Mutations in a nanobody against a PTS system IIB subunit

The target was the lactose/cellobiose-specific IIB subunit of a PTS system from Bacillales.

Target sequence: MKILVVCGNGLGSSFMMALTVKKALTELGKEAEVTHTDLSTATAEQADLYIGAGDIMDQLDDGMRKIVRIVNMMSISEIKSKLAPLL

Starting nanobody, numbered sequentially rather than by an antibody scheme: QVQLQESGGGSVQAGGSLTLSCAASGYVYYMSFLGWFRQAPGKENEGVAAIDLATNDATYADSVKGRFTISRDNAKDTVYLRMNSLKPEDTAIYYCASFQILEIHDMMYSYWGQGTQVTVSS

A model of the two together, with the target as the first chain:
Amino acid sequence: MKILVVCGNGLGSSFMMALTVKKALTELGKEAEVTHTDLSTATAEQADLYIGAGDIMDQLDDGMRKIVRIVNMMSISEIKSKLAPLL
Amino acid sequence: QVQLQESGGGSVQAGGSLTLSCAASGYVYYMSFLGWFRQAPGKENEGVAAIDLATNDATYADSVKGRFTISRDNAKDTVYLRMNSLKPEDTAIYYCASFQILEIHDMMYSYWGQGTQVTVSS
Repeated sequence: MKILVVCGNGLGSSFMMALTVKKALTELGKEAEVTHTDLSTATAEQADLYIGAGDIMDQLDDGMRKIVRIVNMMSISEIKSKLAPLL
Repeated sequence: QVQLQESGGGSVQAGGSLTLSCAASGYVYYMSFLGWFRQAPGKENEGVAAIDLATNDATYADSVKGRFTISRDNAKDTVYLRMNSLKPEDTAIYYCASFQILEIHDMMYSYWGQGTQVTVSS
């Protein structure tokens, strides 16, 4: 399973989101390939899940991608709760 | 409180190497990650590499994978960034940073060093 963390700008914020997602997977006892990128690269990249802020995810949501919208990307509890049913 | 001090920055020619050090003190054992961020002139801060202090798993920015290696001292008080095959676009102020992710408070806390300049000339 490949999870793509997407931020609309700044590689620092997508990097931080990826760290939080990786920590969430570890706490759930699950494994996945986690990568992070900006929005422009994400539109051309294939992944099993796309995770990010709602406004970024709206730009990726074409009806075929599996989208996970996070309100607070620094909230490990939100990330765990939204990822757990999909793993 | 965590205190972070970077060292090892400097000037090198393209293709050269540098190793940065980050000396961490204070409540480091309660932190989730320790790593490196950089800020180039006119650009936003970007993550470079981080190590999970519980698992030792490393995360790298795509732009540095295969060229940079993060490691830490077995005593867990120093983290290193070995930078090989340096390019002019690697020129930046490099900051050591530490993060604590607290599920019970649903918060992330960050601590930052003062930064060390790395300059790569073509």

All structures and mutation effects described here were inferred from computational predictions, and none was measured.

1. The first design put methionine in place of Ala50 in CDR2 and tyrosine in place of Met108 in CDR3. Ala50 had packed against the target's Phe15 and Leu19, and Met108 against its Met74. The predicted complex was looser than with the parent sequence, here the starting nanobody. No reliable binding pose emerged. Either larger side chain may have crowded its hydrophobic site.

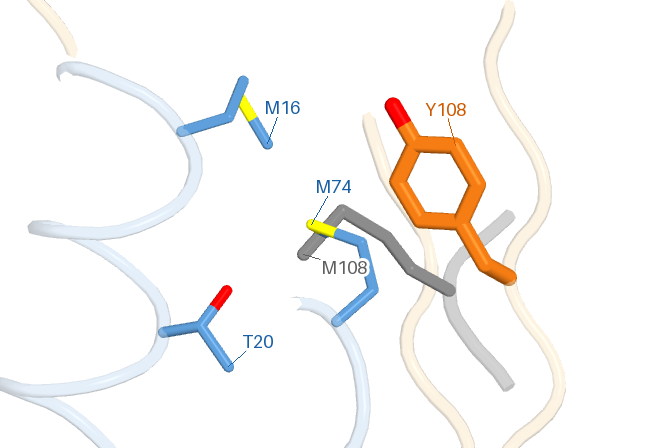
Tyrosine in place of Met108 near target Met16, Thr20 and Met74, with the old side chain gray, the new one orange and target residues blue. In every panel, a dashed line is a polar contact in that particular model; some don't hold up in repeat predictions, and the text doesn't count them.

2. Arginine went in place of both Phe33 in CDR1 and Asp106 in CDR3. Phe33 had rested on the target's Leu19 and Lys23, while Asp106 had hydrogen-bonded to its Ser75 and Ser77. With these mutations, the binder was predicted to bind much less tightly, and its placement was uncertain. Positive charge beside Lys23 and the loss of the aspartate's hydrogen bonds were both plausible causes.

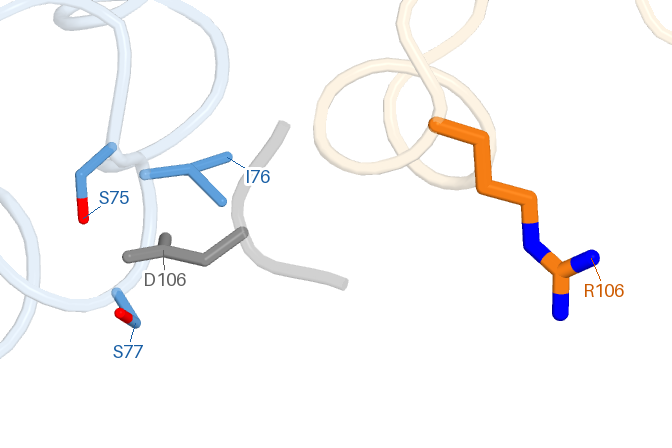
Arginine in place of Asp106, overlaid on the parent's pose, with target Ser75, Ile76 and Ser77.

3. Tryptophan in place of Asp52 in CDR2 was paired with serine in place of Asp106. Asp52 had only grazed the target's Lys23, whereas Asp106 had engaged Ser75 and Ser77. Against the target, this variant was predicted to perform far worse than the parent sequence. Without a dependable pose, the two effects could not be separated, though each mutation removed a negative charge.

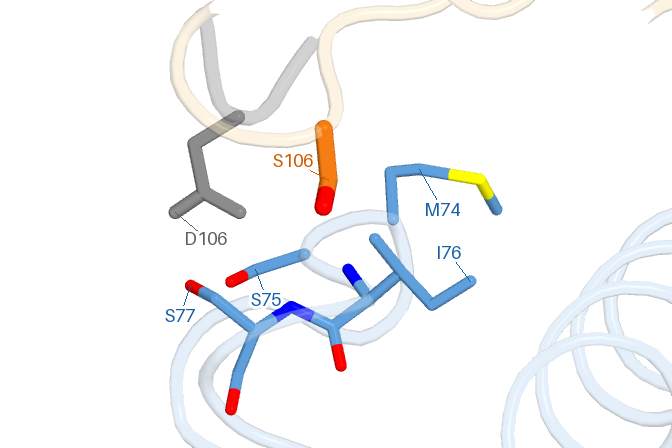
Serine in place of Asp106, overlaid on the parent's pose, with target Met74, Ser75, Ile76 and Ser77.

4. Arginine in place of Asp106, the partner of target Ser75 and Ser77, was next tried alone. Relative to the parent sequence, predicted affinity was sharply lowered, and no pose could be trusted. A short carboxylate accepts hydrogen bonds from serine hydroxyls and backbone amides, a role that a long, positively charged donor probably could not fill.

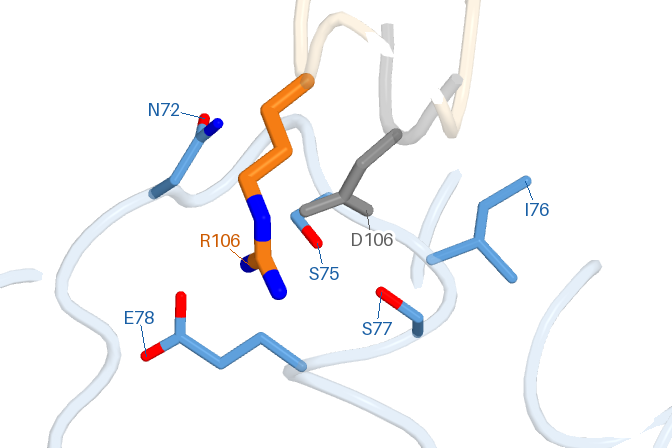
Arginine in place of Asp106, with target Asn72, Ser75, Ile76, Ser77 and Glu78.

5. This design had serine in place of Asp52, which lay at the fringe of the target's Lys23. The modelled complex was much looser than with the parent sequence and had no well-defined arrangement. So faint a contact did not explain the result. The aspartate may have attracted the lysine at a distance or helped shape CDR2.

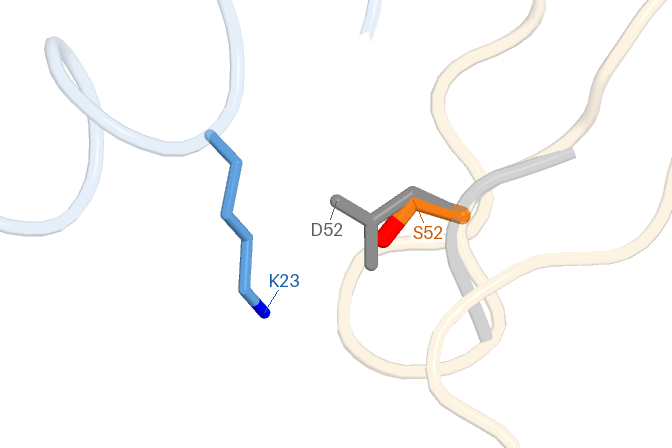
Serine in place of Asp52, overlaid on the parent's pose, with target Lys23.

6. Aspartate went in place of Ser32 in CDR1, and lysine in place of Ala54 in CDR2. Both original residues had just brushed the target's Lys23. With these mutations, the binder was predicted to bind more tightly, and the design became the parent sequence. Asp32 packed against Lys23 and formed a salt bridge with it, while Lys54 found no steady partner. The binder's Thr59 gained packing on Lys22, and its Ile101 gained packing on Thr20 and a backbone hydrogen bond to Lys23. Charge pairing was the likeliest explanation, although neither mutation was tested alone.

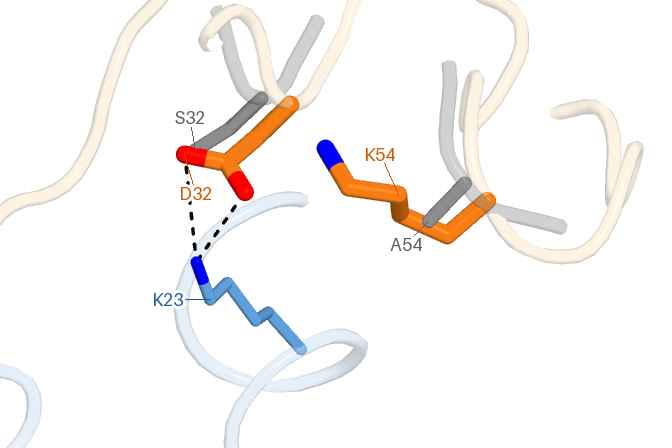
Aspartate in place of Ser32 and lysine in place of Ala54, with target Lys23.

7. Isoleucine in place of Thr55 in CDR2 accompanied leucine in place of Asp106. Thr55 had scarcely reached the target's Thr26, and Asp106 had bonded to Ser75 and Ser77. This variant performed far worse than the parent sequence in the prediction. Ile55 packed on Thr26 and Leu106 on Ser75, but position 106 lost its hydrogen bonds. The binder's Glu103 picked up bonds to Ile76 and Ser77, while Phe99 and Ile101 lost contacts along the target helix bearing Leu19, Thr20 and Lys23. Nonpolar packing apparently could not replace the aspartate's polar contacts.

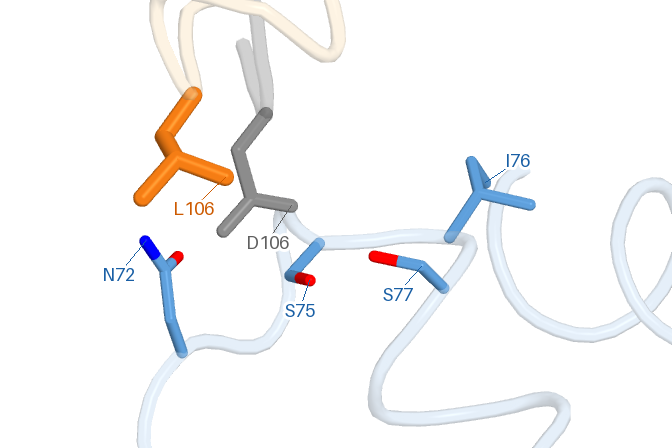
Leucine in place of Asp106, with target Asn72, Ser75, Ile76 and Ser77.

8. Tryptophan was put in place of Glu103 in CDR3. The glutamate had packed on the target's Ile76 and Ser77 and formed a salt bridge with Lys80, while sitting near the like-charged Glu27. Predicted affinity fell below that of the parent sequence. Trp103 packed on Lys23, Glu27 and Ile76, but the bridge was gone, as were the binder's Ile101 contact with Thr20 and its hydrogen bond to Lys23. Despite new polar contacts from the binder's Asp52 and Asp106, pairing with Lys80 seemed worth more than relief from Glu27.

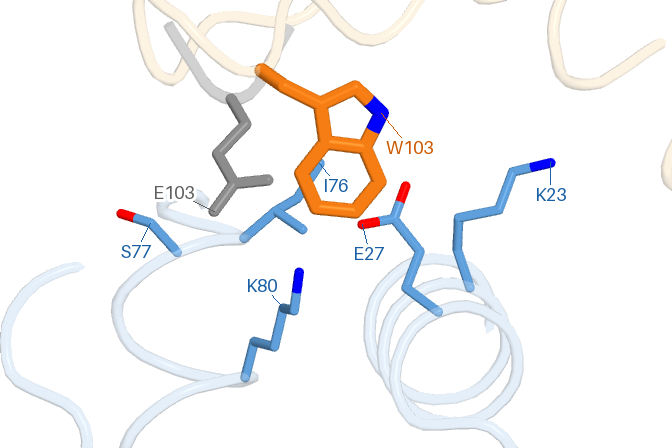
Tryptophan in place of Glu103, with target Lys23, Glu27, Ile76, Ser77 and Lys80.

9. This design carried leucine in place of Phe33 and aspartate in place of Ala58 in CDR2. Phe33 had covered the target's Leu19 and Lys23, and the backbone of Ala58 had hydrogen-bonded to Lys22. The complex was expected to be much looser than with the parent sequence, and no convincing pose was found. Leucine may have covered the helix less well than the ring, or Asp58 may have disturbed the local backbone.

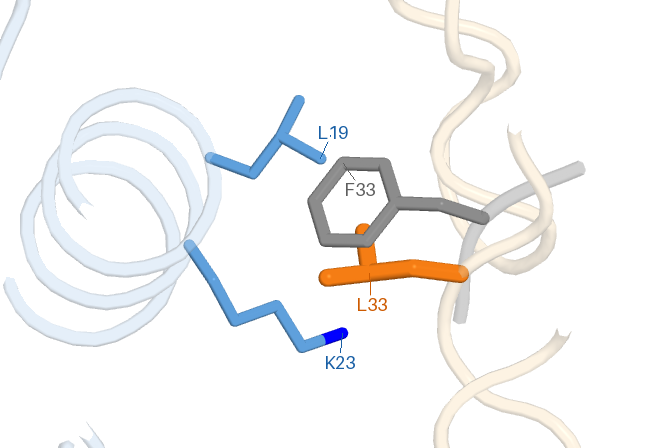
Leucine in place of Phe33, with target Leu19 and Lys23.

10. Arginine went in place of Asp32, and leucine in place of Glu103. These acids had formed salt bridges with the target's Lys23 and Lys80, respectively. With both mutations, the binder was predicted to bind far less tightly and could not be placed reliably. Neither new side chain could pair with a lysine, and Arg32 probably repelled Lys23.

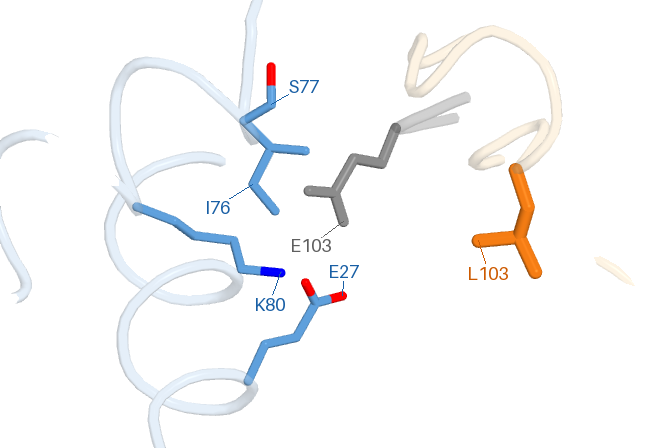
Leucine in place of Glu103, overlaid on the parent's pose, with target Glu27, Ile76, Ser77 and Lys80.

11. Methionine in place of Asp106 was combined with tyrosine in place of Met107 in CDR3. Asp106 had held the target's Ser75 and Ser77, while Met107 had only skimmed Met74. The variant was predicted to perform worse than the parent sequence. Met106 packed on Asn72, and Tyr107 made no lasting contact. The binder's Asp52 and Glu103 gained polar contacts, but Asp32, Phe99 and Ile101 each lost some hold on Lys23 or Leu19. Losing the serine hydrogen bonds at position 106 was again a likely cost.

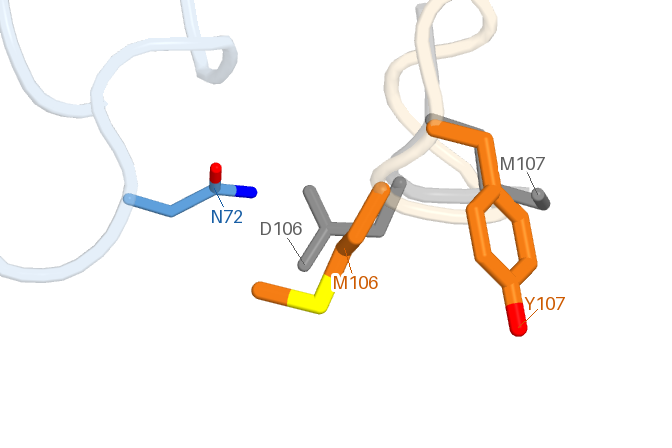
Methionine in place of Asp106 and tyrosine in place of Met107, with target Asn72 and the parent overlaid on the new pose.

12. Valine was tried in place of Ile101 in CDR3, which had packed on the target's Thr20, Lys23 and Ile76 and hydrogen-bonded to Lys23 through its backbone. Relative to the parent sequence, computed affinity was lowered. Val101 kept only Ile76, and the binder's Asp32, Thr59 and Glu103 also lost packing. Isoleucine's extra carbon seemed necessary to span the gap between the two target helices.

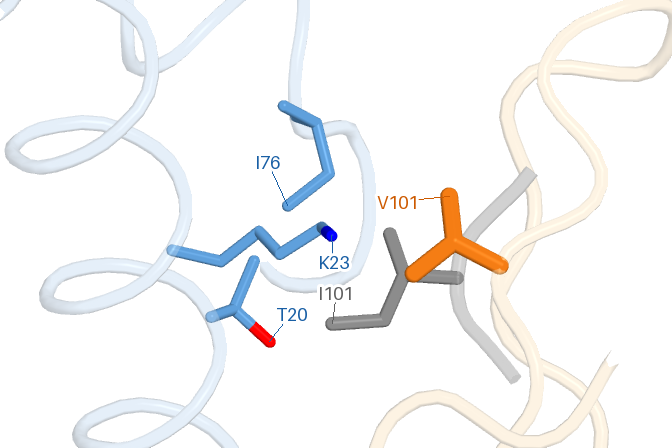
Valine in place of Ile101, with target Thr20, Lys23 and Ile76.

13. Arginine in place of Phe99 and lysine in place of Met107 added positive charge to CDR3. Phe99 had packed on the target's Met16 and Leu19, and Met107 had lightly touched Met74. The predicted complex was far looser than with the parent sequence, and its geometry was unresolved. Burying arginine against a hydrophobic patch was probably costly, though Lys107 may have contributed.

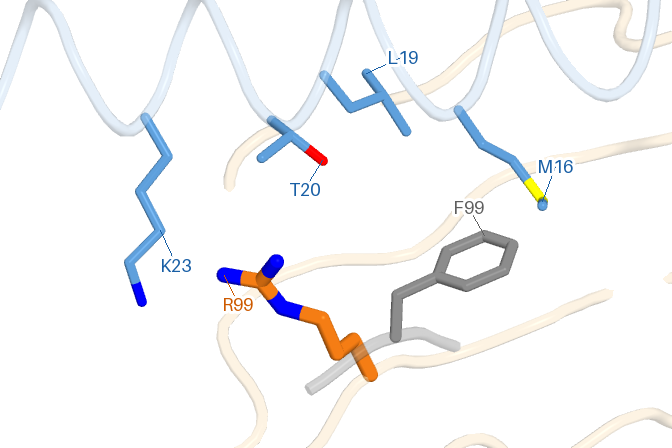
Arginine in place of Phe99, overlaid on the parent's pose, with target Met16, Leu19, Thr20 and Lys23.

14. Arginine in place of Asp106 was tried again, now alongside the inherited Asp32 and Lys54. The aspartate still bonded to the target's Ser75 and Ser77 in this parent sequence. With the mutation, the binder was predicted to bind less tightly. This time a pose was obtained, in which Arg106 left the serines and merely grazed Met74. The binder's Ile101 lost its bond to Lys23, and Glu103 its packing on Ser77, suggesting that Asp106 helped seat the rest of CDR3.

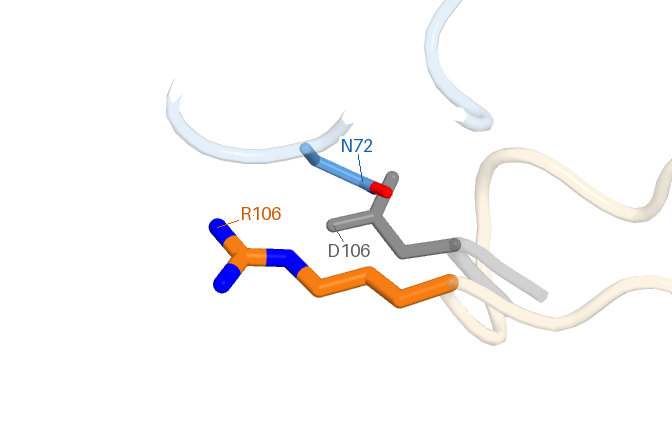
Arginine in place of Asp106, with target Asn72 and the parent overlaid on the new pose.

15. Tyrosine went in place of Thr59 in CDR2. The threonine had packed on the target's Phe15, Leu19 and Lys22 and hydrogen-bonded to Lys22. This variant was predicted to perform far better than the parent sequence, and it became the new parent. Tyr59 gave up that hydrogen bond but kept the packing and extended it to Ala18, Thr35 and His36, bonding to both the backbone and side chain of His36. The ring likely filled space between helix and strand while its hydroxyl reached polar partners. Elsewhere, the binder's Asp106 gained a backbone hydrogen bond to Asn72, and its Asp62 came near the target's like-charged Glu45.

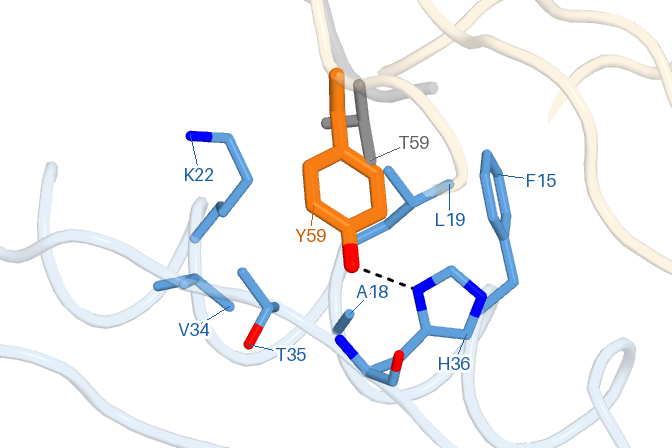
Tyrosine in place of Thr59, with target Phe15, Ala18, Leu19, Lys22, Val34, Thr35 and His36.

16. Glutamine in place of Ala50 was paired with valine in place of Phe99. Ala50 had sat against the target's Phe15 and Leu19, and Phe99 against Met16 and Leu19. Predicted affinity dropped steeply relative to the parent sequence, with no credible pose. Glutamine may have been too large and polar for its site, or valine too small to cover the patch.

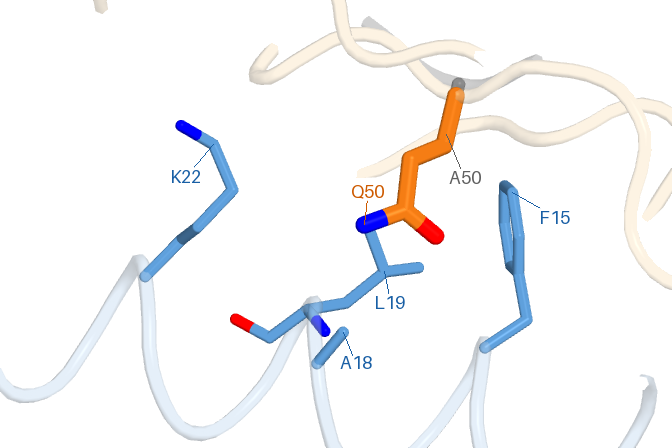
Glutamine in place of Ala50, overlaid on the parent's pose, with target Phe15, Ala18, Leu19 and Lys22.

17. Histidine went in place of Asp106, and phenylalanine in place of Met108. Asp106 had bonded to the target's Asn72, Ser75 and Ser77, and Met108 had packed on Met16 and Met74. The modelled complex was much looser than with the parent sequence. His106 bonded only to Asn72, and Phe108 retained only Met74. The binder's Asp52 and Glu103 gained polar contacts, but Phe37, Phe99 and Ile101 lost packing on Gly12, Leu19 and Thr20, respectively. The rings may have displaced CDR3, though neither could be singled out.

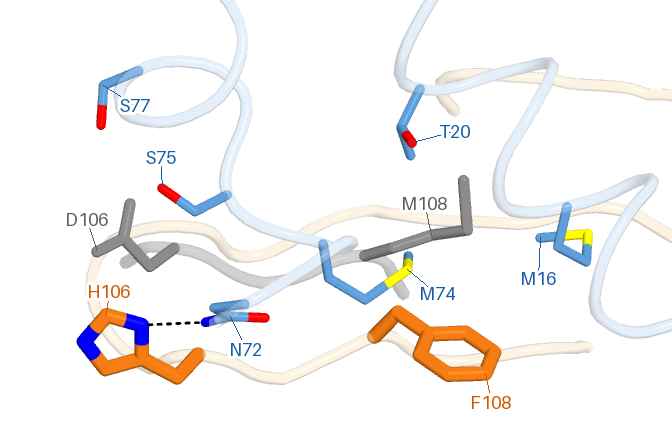
Histidine in place of Asp106 and phenylalanine in place of Met108, with target Met16, Thr20, Asn72, Met74, Ser75 and Ser77.

Design 15 was the best overall, carrying Asp32, Lys54 and Tyr59. It had a confidently modelled interface and was predicted to bind far better than the starting nanobody.

Final sequence: QVQLQESGGGSVQAGGSLTLSCAASGYVYYMDFLGWFRQAPGKENEGVAAIDLKTNDAYYADSVKGRFTISRDNAKDTVYLRMNSLKPEDTAIYYCASFQILEIHDMMYSYWGQGTQVTVSS

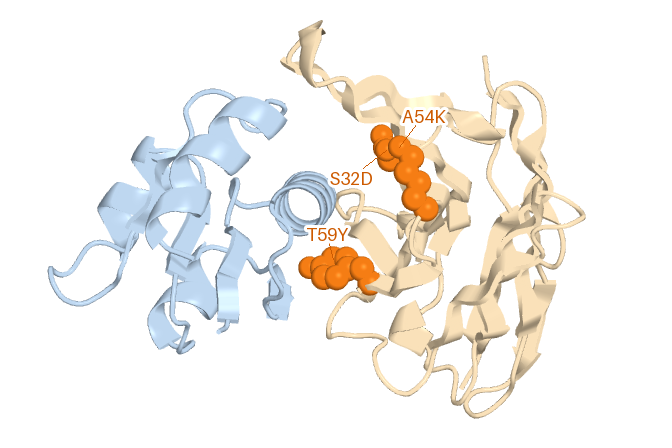
The final complex, with the target pale blue, the binder pale orange and side chains that differ from the start as orange spheres.

The predictions favored nonpolar cover for the target's Phe15, Met16, Leu19 and Met74, supplied by the binder's Phe33, Phe37, Ala50, Phe99 and Met108. Support for these particular side chains came only from contacts and paired mutations. Single mutations gave firmer evidence for isoleucine at 101, spanning two helices, and especially for tyrosine at 59, reaching the target's His36. The framework's Asn45 and Glu46, never mutated, met the target's Gly12 and Leu11.

Around this core, the predictions favored acidic binder residues: Asp32 for the target's Lys23, Asp57 (untested) for Lys22, Glu103 for Lys80, and Asp106 for Ser75 and Ser77. Every design that replaced Asp106 fared worse, and Asp52 mattered despite its faint contact. Changes to avoid, on these predictions, were removing or reversing those negative charges, shortening Ile101 and, less certainly, enlarging Ala50 or Met108 or giving up the rings at 33 and 99.